What an antibody needs on a strand-rich face of a bacterial sorting domain

Let us begin with the surface the binder covers. The target is the T9SS type A sorting domain-containing protein from Kaistella carnis, perhaps one domain of it. The covered face is mostly strands: nonpolar Phe, Met and Ile side chains lie among charged Arg, Lys and Glu, with a short Met-Ser-Gly-Lys loop at one side. The binder is an antibody Fv; VH lies mainly over the strands, VL over the loop. Structures and binding effects alike are computed with a model, not measured, so whether any variant really binds is unknown.

Target: MQITQSVLAVSDSQKSQVSVYPNPTSDFIKIQNVKELQNVRIFDMSGKIVNETSSSHIDVRNLSAGQYILNIYSGNEVISRKFIKK
Starting design: VH: QVQLQESGPGLVKPSETLSLTCTVSGGSIRLYFWSWIRQPPGKGLEWIGYINGSELTAYNPSLKSRVTISVDTAKNQFSLNLNSVTAADTAVYYCARVLWGRYPGEDSQPGIDVWGQGTPVTVSS VL: DIVMTQSPLSLPVTPGEPASMSCRSSQSLVVSDDDNILDWYLQKPGQSPQLLIYLGSNRASGVSDRFSGSGSGTNFTLKISRVEAEDVGVYYCMQRSFEGHTFGPGTKVDIK

Co-folded model of the target and the binder:
Amino acid sequence: MQITQSVLAVSDSQKSQVSVYPNPTSDFIKIQNVKELQNVRIFDMSGKIVNETSSSHIDVRNLSAGQYILNIYSGNEVISRKFIKK
Amino acid sequence: QVQLQESGPGLVKPSETLSLTCTVSGGSIRLYFWSWIRQPPGKGLEWIGYINGSELTAYNPSLKSRVTISVDTAKNQFSLNLNSVTAADTAVYYCARVLWGRYPGEDSQPGIDVWGQGTPVTVSS
Amino acid sequence: DIVMTQSPLSLPVTPGEPASMSCRSSQSLVVSDDDNILDWYLQKPGQSPQLLIYLGSNRASGVSDRFSGSGSGTNFTLKISRVEAEDVGVYYCMQRSFEGHTFGPGTKVDIK
């Protein structure tokens, strides 16, 4: 069934998307569509850990403007997202 | 114990695409970052790029226009495509695991802790 | 781009004696008060590289306490307190920011 294969491909890509918003941000970021959030680490681009929390709502007001990597630890996965602080 | 194995053709013609696959066993590809690194005969190590399970990538600026790294989480594999090869691309190619922290309570970021055995690739007419 | 250099490029050593080599980066590698995002790798003849030291000064699991890393910012040193025959190979430093990684050119260690 052609439809079965199309549906599986679309479902996998859409259901696996963890989102981080707003991006860019000035004050806060929120993590959406993560099943069991265990921890979050924020790194600057040099590799420095600049925040660590178990919350999906994260205050970033004290971060300098720039790009950051967000590592989201959930079960047996690490999901990485880039965001921009203004 | 995580093990990495490179696979692909050992001989590639100039101007063609070099394609290599790294198979990860003994652990999940989703947990870590994964790098390709190469070493021309008698020369030093050169980083090519990395990818992780959520497809965050970075590439060596000198290769960026020709390189693509991809991941197949269902097969527990990641791959290297290098377009438009020349004799300068002759090297041993390694895949490797990169650690940038894992679970809460692990402060350490050990870098490249597991390397494949390396696969020689020759670019020749 | 971060440029990494190493000296000396060739280091002849005598078993039982100490050895020292250096690595310099074109930019500071400090990522915390105690950590620099700088690793050291050893490639023994005919083998894949192996991790020796990470974050400037931490020994990897199973690495002899004869090896030590030190330095901060842009200057780093790897020392071997007493050289043994199995220490022969090429020692690489590497920076590993999220923008990308850079290896130094290597220091080749050989027995005199």

Residues are numbered sequentially along each chain as shown. Each variant is compared with the running best, at first the starting design, and replaces it only if predicted to be better.

1. What happens to binding when the binder carries VH L56N/VL V31L/VL I37V? VH Leu56, in CDR-H2, packs on target Ile69, Ser80 and Lys82. In CDR-L1, VL Val31 packs on target Gly47 and Lys48, while VL Ile37 only grazes Ser46 and Gly47.
Prediction: binding probably deteriorates, by a large margin, and the running best stays. The model finds no reliable pose, so no new contacts can be read. One likely factor is polar Asn replacing greasy Leu beside Ile69, but the three substitutions are not separated.

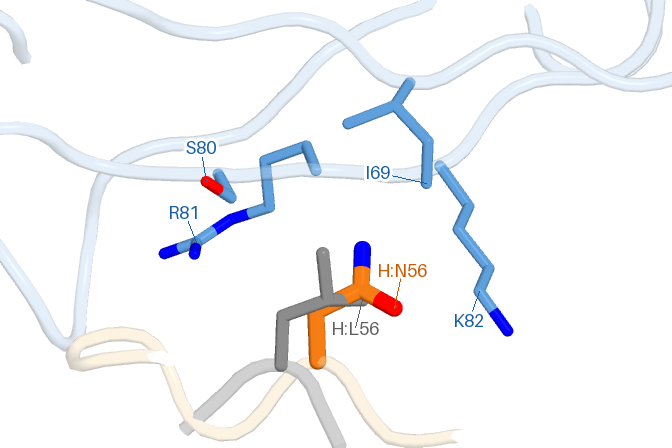
Close-up of VH L56N with target Ile69, Ser80, Arg81 and Lys82; the old side chain is gray, the new one orange and the target's residues blue. These views use one predicted model apiece and draw its polar contacts as dashes; the text goes by what most predictions agree on, which may be fewer bonds.

2. Is VH L31A/N52D/E106V something I'd regret ordering, binding-wise? VH Leu31 (CDR-H1) packs on target Asn76 and Glu77. VH Asn52 (CDR-H2) hydrogen-bonds to Ser80. VH Glu106 (CDR-H3) uses its backbone to hydrogen-bond to Arg41.
Prediction: probably; binding gets far worse, and nothing is carried forward. Again no trustworthy pose emerges. Small Ala offers less surface than Leu to Asn76 and Glu77, which may contribute.

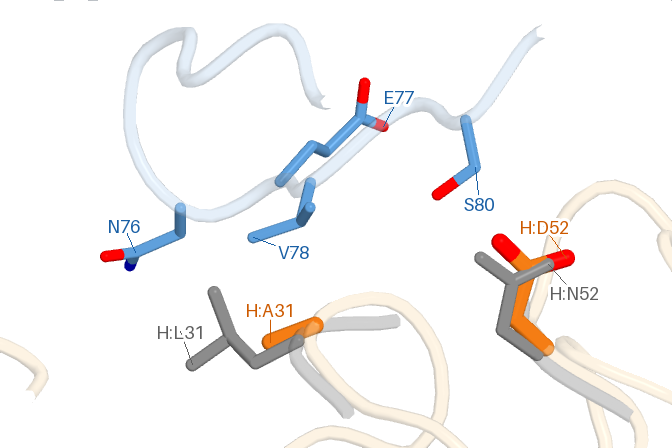
Close-up of VH L31A and N52D, laid onto the earlier design's pose, with target Asn76, Glu77, Val78 and Ser80.

3. Is VH G53A/VL V30M/VL F98W a gain-of-affinity set of substitutions? VH Gly53 (CDR-H2) and VL Val30 (CDR-L1) make no steady target contact. VL Phe98 (CDR-L3) packs on target Phe43, Met45, Gly47 and Ile69, and pairs with Met45 backbone to backbone.
Prediction: yes, affinity improves, and all three substitutions enter the running best. VL Trp98 keeps the backbone bond and the packing on Phe43, Met45 and Ile69. VH Ala53 just reaches Lys15; VL Met30 still touches nothing steadily. Trp's larger aromatic surface plausibly suits this nonpolar patch, though its share of the gain is not isolated.

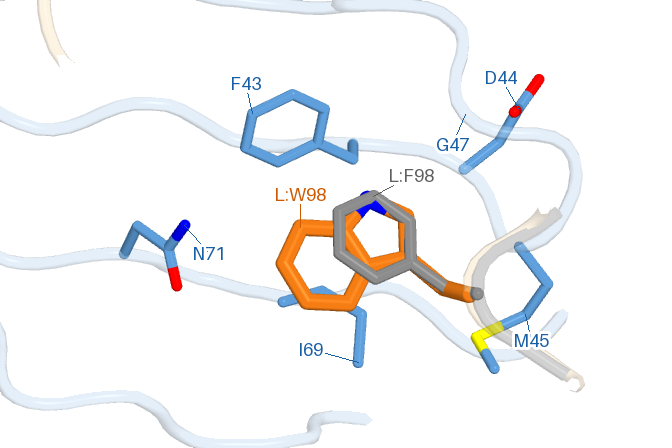
Close-up of VL F98W with target Phe43, Asp44, Met45, Gly47, Ile69 and Asn71.

4. I wonder if you could help me understand the effect of VH A53G/Y103F/P104V on how well the binder recognises the target. The first substitution restores the original Gly, giving up a faint touch on Lys15. In CDR-H3, VH Tyr103 packs on target Tyr73, and VH Pro104 lightly meets Asn39 and Arg41.
Prediction: recognition suffers badly, and the running best stands. No dependable pose is available to show new contacts. Val lacks the rigid ring of Pro, so the loop may hold its shape less well; that is only an inference.

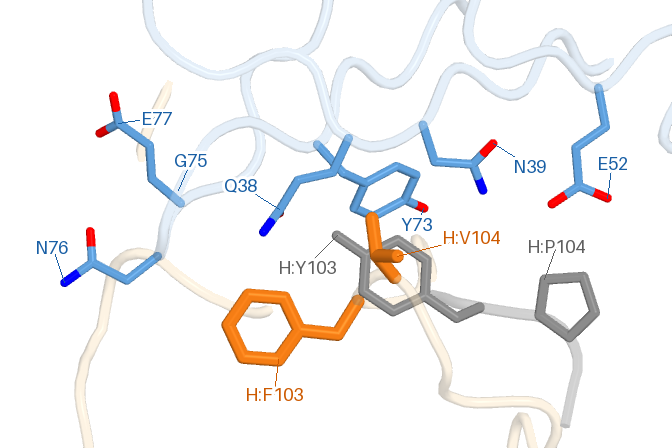
Close-up of VH Y103F and P104V, laid onto the earlier design's pose, with target Gln38, Asn39, Glu52, Tyr73, Gly75, Asn76 and Glu77.

5. Could you be kind and say whether after VH G101K/R102K/P104Y the binder attaches to the target better than before? All three sit in CDR-H3. VH Gly101 brushes target Arg41, Phe43 and Tyr73; the backbone of VH Arg102 hydrogen-bonds to Arg41 and Tyr73; VH Pro104 lightly meets Asn39 and Arg41.
Prediction: no, it attaches far less well, and the running best is kept. The pose is too uncertain to read. Lys101 would bring a charge close to nonpolar Phe43, a plausible but unproven cause.

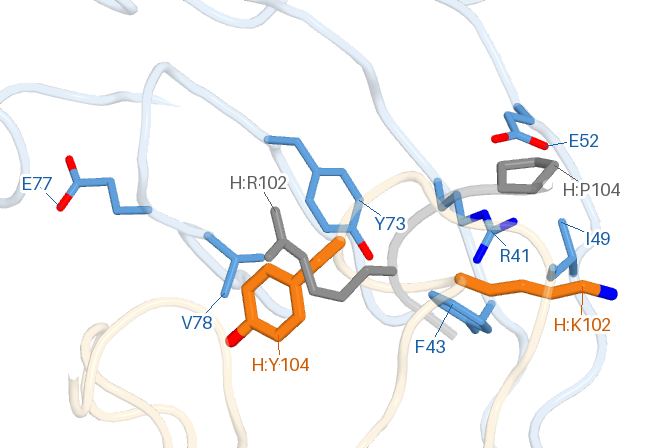
Close-up of VH R102K and P104Y, laid onto the earlier design's pose, with target Arg41, Phe43, Ile49, Glu52, Tyr73, Glu77 and Val78.

6. Is the interaction with the target likely to be reinforced by VH L31M/A53P/S54K? VH Leu31 packs on target Asn76, and VH Ala53 grazes Lys15. VH Ser54 (CDR-H2) packs on Ile79, and its side chain hydrogen-bonds to the backbone of Ser80.
Prediction: no, likely undermined, and severely; the running best is unchanged. No pose can be relied on. Lys is much longer than Ser and may not fit where a small side chain sat.

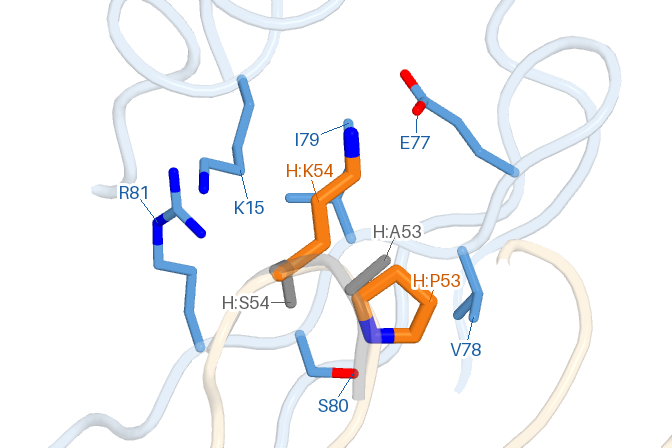
Close-up of VH S54K and A53P, laid onto the earlier design's pose, with target Lys15, Glu77, Val78, Ile79, Ser80 and Arg81.

7. What happens to binding when the binder carries VH S54Y/G101W/P104T? VH Ser54 holds Ile79 and the Ser80 backbone, VH Gly101 brushes Arg41, Phe43 and Tyr73, and VH Pro104 touches Asn39 and Arg41.
Prediction: binding probably deteriorates, plainly, so the variant is dropped. This time contacts are visible. VH Tyr54 hydrogen-bonds to target Glu77 and packs on Ile79 and Arg81, and VH Trp101 packs on Phe43. But VH Thr104 has no steady contact, VH Leu31 leaves Asn76, and VH Asn52 loses its bond to Ser80. Bulky Tyr54 may crowd its neighbours out.

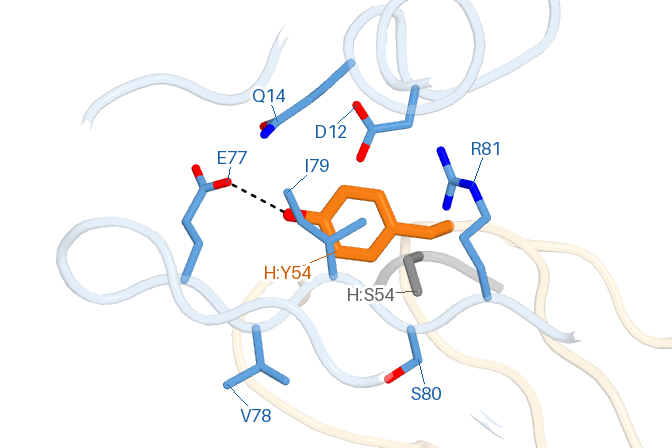
Close-up of VH S54Y with target Asp12, Gln14, Glu77, Val78, Ile79, Ser80 and Arg81.

8. Is VH G101P/Y103H/VL E99R something I'd regret ordering, binding-wise? VH Gly101 makes only light contacts, VH Tyr103 packs on target Tyr73, and VL Glu99 (CDR-L3) packs on Met45.
Prediction: probably; binding gets far worse, and the running best stays. VH Pro101 packs on Phe43 and Asn71, and VL Arg99 still packs on Met45. VH His103, however, merely grazes Arg41 and Tyr73. His is smaller than Tyr, which may explain the thinner contact, though not necessarily the whole loss.

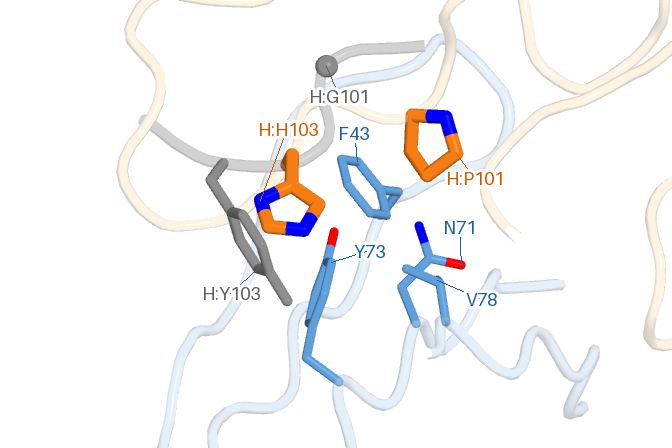
Close-up of VH G101P and Y103H, the old binder laid onto the new pose, with target Phe43, Asn71, Tyr73 and Val78.

9. Is VL S97T a gain-of-affinity substitution? VL Ser97, in CDR-L3, packs on target Ser46 in the loop. Here one substitution stands alone.
Prediction: yes, affinity improves, and Thr97 joins the running best. It packs on the same Ser46. Thr keeps the hydroxyl and adds a methyl group, so slightly more packing surface is a reasonable guess; the contacts themselves look unchanged.

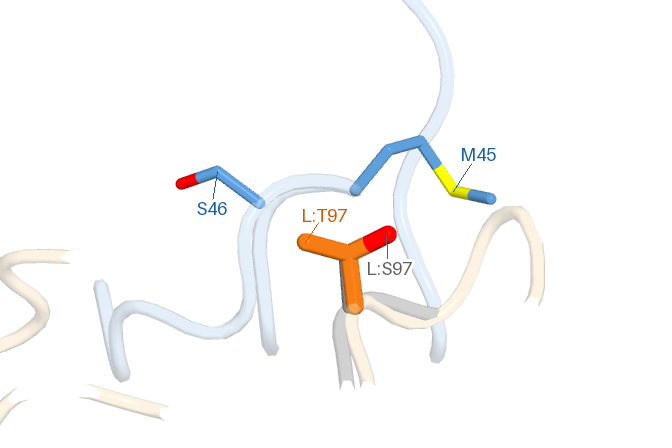
Close-up of VL S97T with target Met45 and Ser46.

10. I wonder if you could help me understand the effect of VH F33L on how well the binder recognises the target. VH Phe33, in CDR-H1, only grazes target Ser80.
Prediction: recognition suffers greatly, and Phe33 stays. Leu33 has no steady contact, and CDR-H3 changes too: the VH Arg102 backbone bond to Arg41 and the VH Tyr103 packing on Tyr73 both vanish. So slight a direct contact can't explain this; Phe's aromatic ring may help support the neighbouring loops.

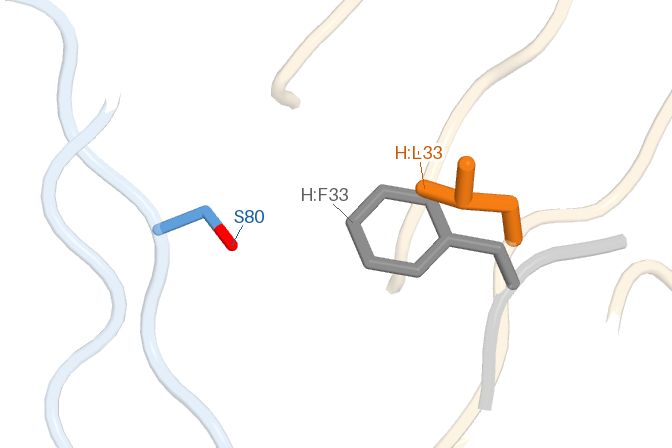
Close-up of VH F33L with target Ser80.

11. Could you be kind and say whether after VH G101Y/G105H/S108P the binder attaches to the target better than before? VH Gly101 brushes Arg41, Phe43 and Tyr73. VH Gly105 and VH Ser108, also in CDR-H3, make no steady contact.
Prediction: no, it attaches less well, and the set is not carried forward. VH Tyr101 packs on Phe43 and its backbone hydrogen-bonds to Tyr73, while VH His105 barely reaches Arg41 and VH Pro108 reaches nothing. The Arg102 backbone bond and Tyr103 packing are lost. Rigid Pro108 may strain the loop, but this variant can't isolate it.

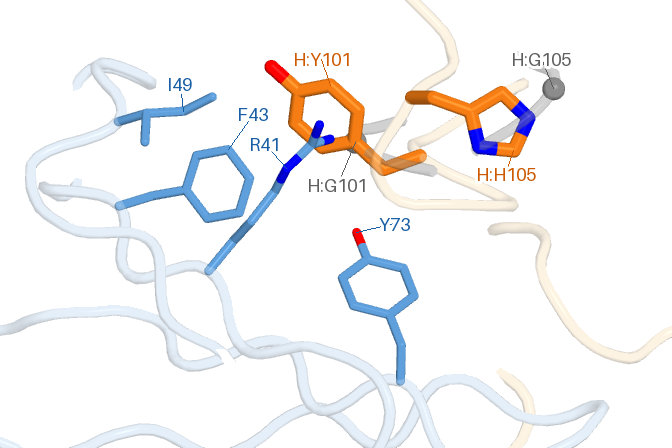
Close-up of VH G101Y and G105H with target Arg41, Phe43, Ile49 and Tyr73.

12. Is the interaction with the target likely to be reinforced by VH L31Y/G101E/R102S? VH Leu31 packs on Asn76 and Glu77, VH Gly101 has its light contacts, and the VH Arg102 backbone hydrogen-bonds to Arg41.
Prediction: no, likely undermined, by a wide margin; the running best holds. No pose is firm enough to interpret. Glu101, like Lys101 earlier, would set a charge near Phe43, which may be one factor among three.

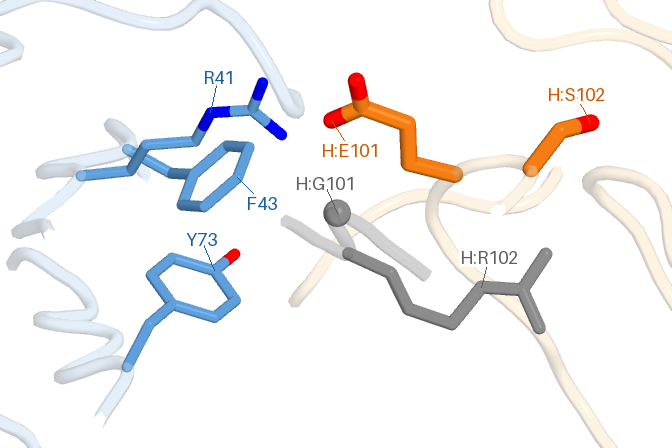
Close-up of VH G101E and R102S, laid onto the earlier design's pose, with target Arg41, Phe43 and Tyr73.

13. What happens to binding when the binder carries VH S54N/L56H/VL E99V? VH Ser54 holds Ile79 and the Ser80 backbone, VH Leu56 packs on Ile69, Ser80 and Lys82, and VL Glu99 packs on Met45.
Prediction: binding probably deteriorates sharply, and nothing changes in the running best. The pose is again unreliable. His56 is more polar than Leu and probably a poorer partner for Ile69, though the blame can't be divided.

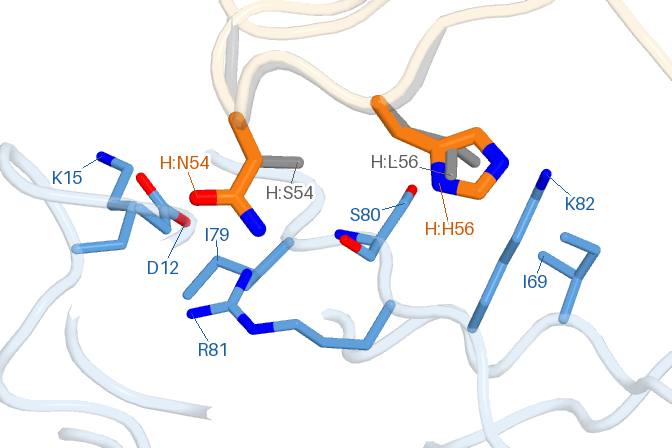
Close-up of VH S54N and L56H, laid onto the earlier design's pose, with target Asp12, Lys15, Ile69, Ile79, Ser80, Arg81 and Lys82.

14. Is VH L31Y/F33W/L56P something I'd regret ordering, binding-wise? VH Leu31 packs on Asn76 and Glu77, VH Phe33 grazes Ser80, and VH Leu56 covers Ile69, Ser80 and Lys82.
Prediction: probably; binding gets far worse, and the running best remains. With no credible pose, the contacts offer no explanation. Pro is more compact than Leu and may cover Ile69 less fully.

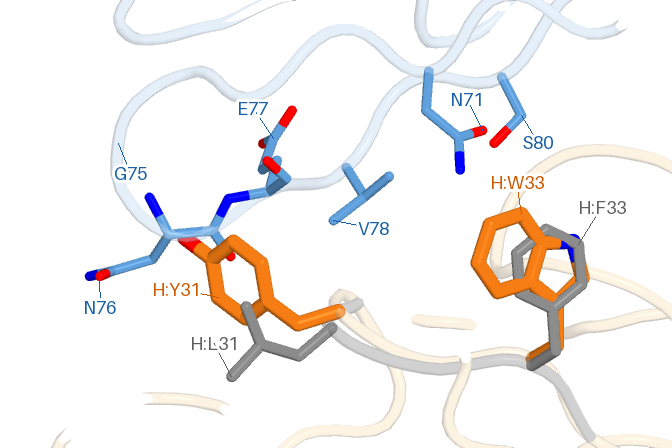
Close-up of VH L31Y and F33W, laid onto the earlier design's pose, with target Asn71, Gly75, Asn76, Glu77, Val78 and Ser80.

15. Is VH F33D a gain-of-affinity substitution? VH Phe33 still has only its faint touch on target Ser80, and it is changed alone.
Prediction: no, it reduces affinity, and heavily; Phe33 is retained. No pose can be trusted. Asp swaps an aromatic ring for a negative charge, which may unsettle the binder's own loops more than any target contact.

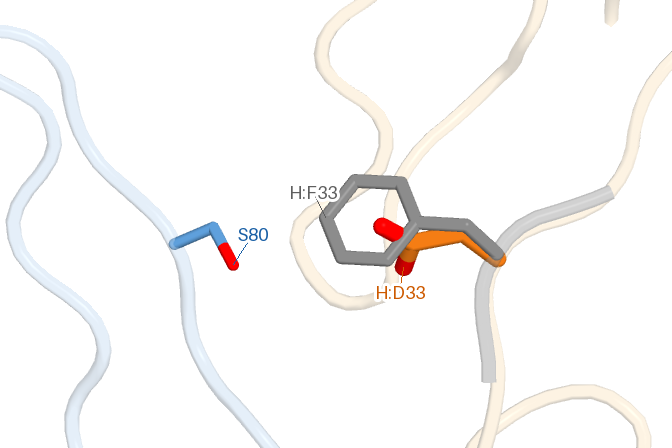
Close-up of VH F33D, laid onto the earlier design's pose, with target Ser80.

16. I wonder if you could help me understand the effect of VH R102W/VL I37T/VL W98L on how well the binder recognises the target. The VH Arg102 backbone bonds to Arg41, VL Ile37 grazes Ser46 and Gly47, and VL Trp98 packs on Phe43, Met45 and Ile69 while pairing with the Met45 backbone.
Prediction: recognition suffers severely, and the running best stays. The whole pose shifts. VL Leu98 keeps Met45 and Ile69 but loses Phe43 and the backbone pairing; VH Trp102 and VL Thr37 make only glancing contacts. VH Leu31 and VL Val31 also lose their packing. Leu's lack of an aromatic ring may matter at 98.

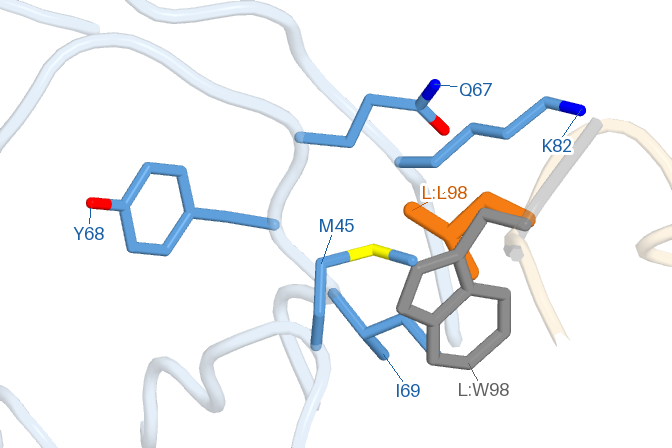
Close-up of VL W98L, the old binder laid onto the new pose, with target Met45, Gln67, Tyr68, Ile69 and Lys82.

17. Could you be kind and say whether after VH G101Y/G105H/VL E99Y the binder attaches to the target better than before? VH Gly101 has light contacts, VH Gly105 none that is steady, and VL Glu99 packs on Met45. The two VH substitutions have appeared before, alongside S108P.
Prediction: yes, it attaches better, and all three enter the running best. VH Tyr101 packs on Phe43 and its backbone bonds to Tyr73; VH His105 hydrogen-bonds to Glu52; VL Tyr99 stays on Met45. VH Arg30 gains a salt bridge with Asp12, although the Arg102 backbone bond and Tyr103 packing go. The new polar and charged contacts may outweigh those losses. Whether Tyr99 helps or S108P had hurt is unresolved.

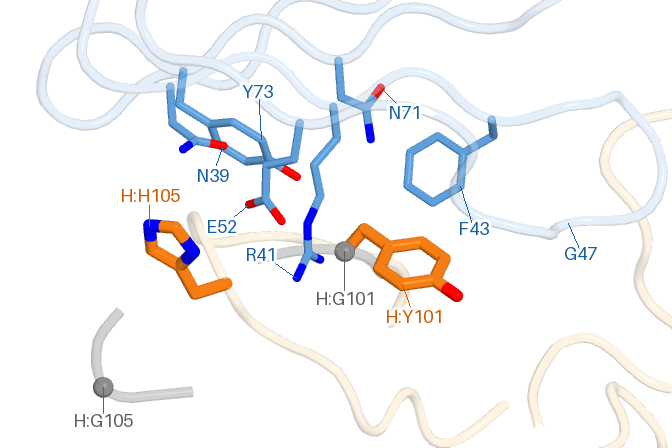
Close-up of VH G101Y and G105H with target Asn39, Arg41, Phe43, Gly47, Glu52, Asn71 and Tyr73.

This last variant is the overall best, predicted to bind far better than the starting design.

Final design: VH: QVQLQESGPGLVKPSETLSLTCTVSGGSIRLYFWSWIRQPPGKGLEWIGYINASELTAYNPSLKSRVTISVDTAKNQFSLNLNSVTAADTAVYYCARVLWYRYPHEDSQPGIDVWGQGTPVTVSS VL: DIVMTQSPLSLPVTPGEPASMSCRSSQSLMVSDDDNILDWYLQKPGQSPQLLIYLGSNRASGVSDRFSGSGSGTNFTLKISRVEAEDVGVYYCMQRTWYGHTFGPGTKVDIK

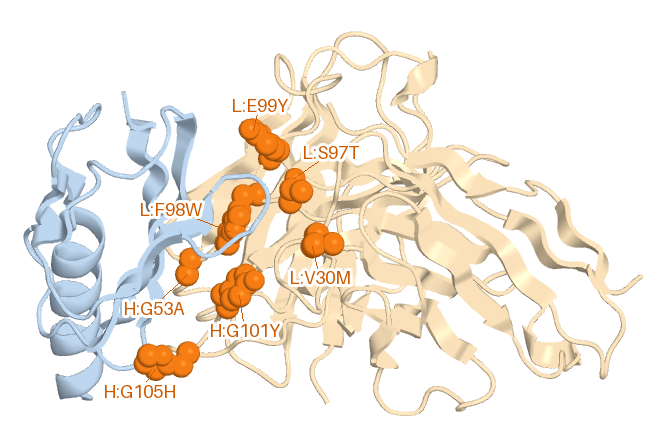
The whole final complex, target pale blue and binder pale orange, with side chains that differ from the start as orange spheres.

So what does this target want from a binder? The predictions favor an aromatic side chain at VL 98, over Phe43, Met45 and Ile69, with Trp in the best design. They favor Thr at VL 97 against Ser46, the one gain shown by a single substitution. Tyr at VH 101, facing Phe43, and His at VH 105, near Glu52, belong to the best design, but their value depends on what accompanies them.

Keep Phe at VH 33: Leu and Asp each fail alone, despite its scant contact with the target. Keep Leu at VH 56 over Ile69 and small Ser at VH 54 beside Ile79 and Ser80; every replacement tried there loses, though always in company. The same caution covers Leu at VH 31 and Pro at VH 104. VH Arg30, never changed, suits acidic Asp12 and Glu77.

Avoid polar replacements over Ile69, charges at VH 101 near Phe43, and bulk at VH 54. These are leanings drawn from predictions, and only substitutions tried alone speak for themselves.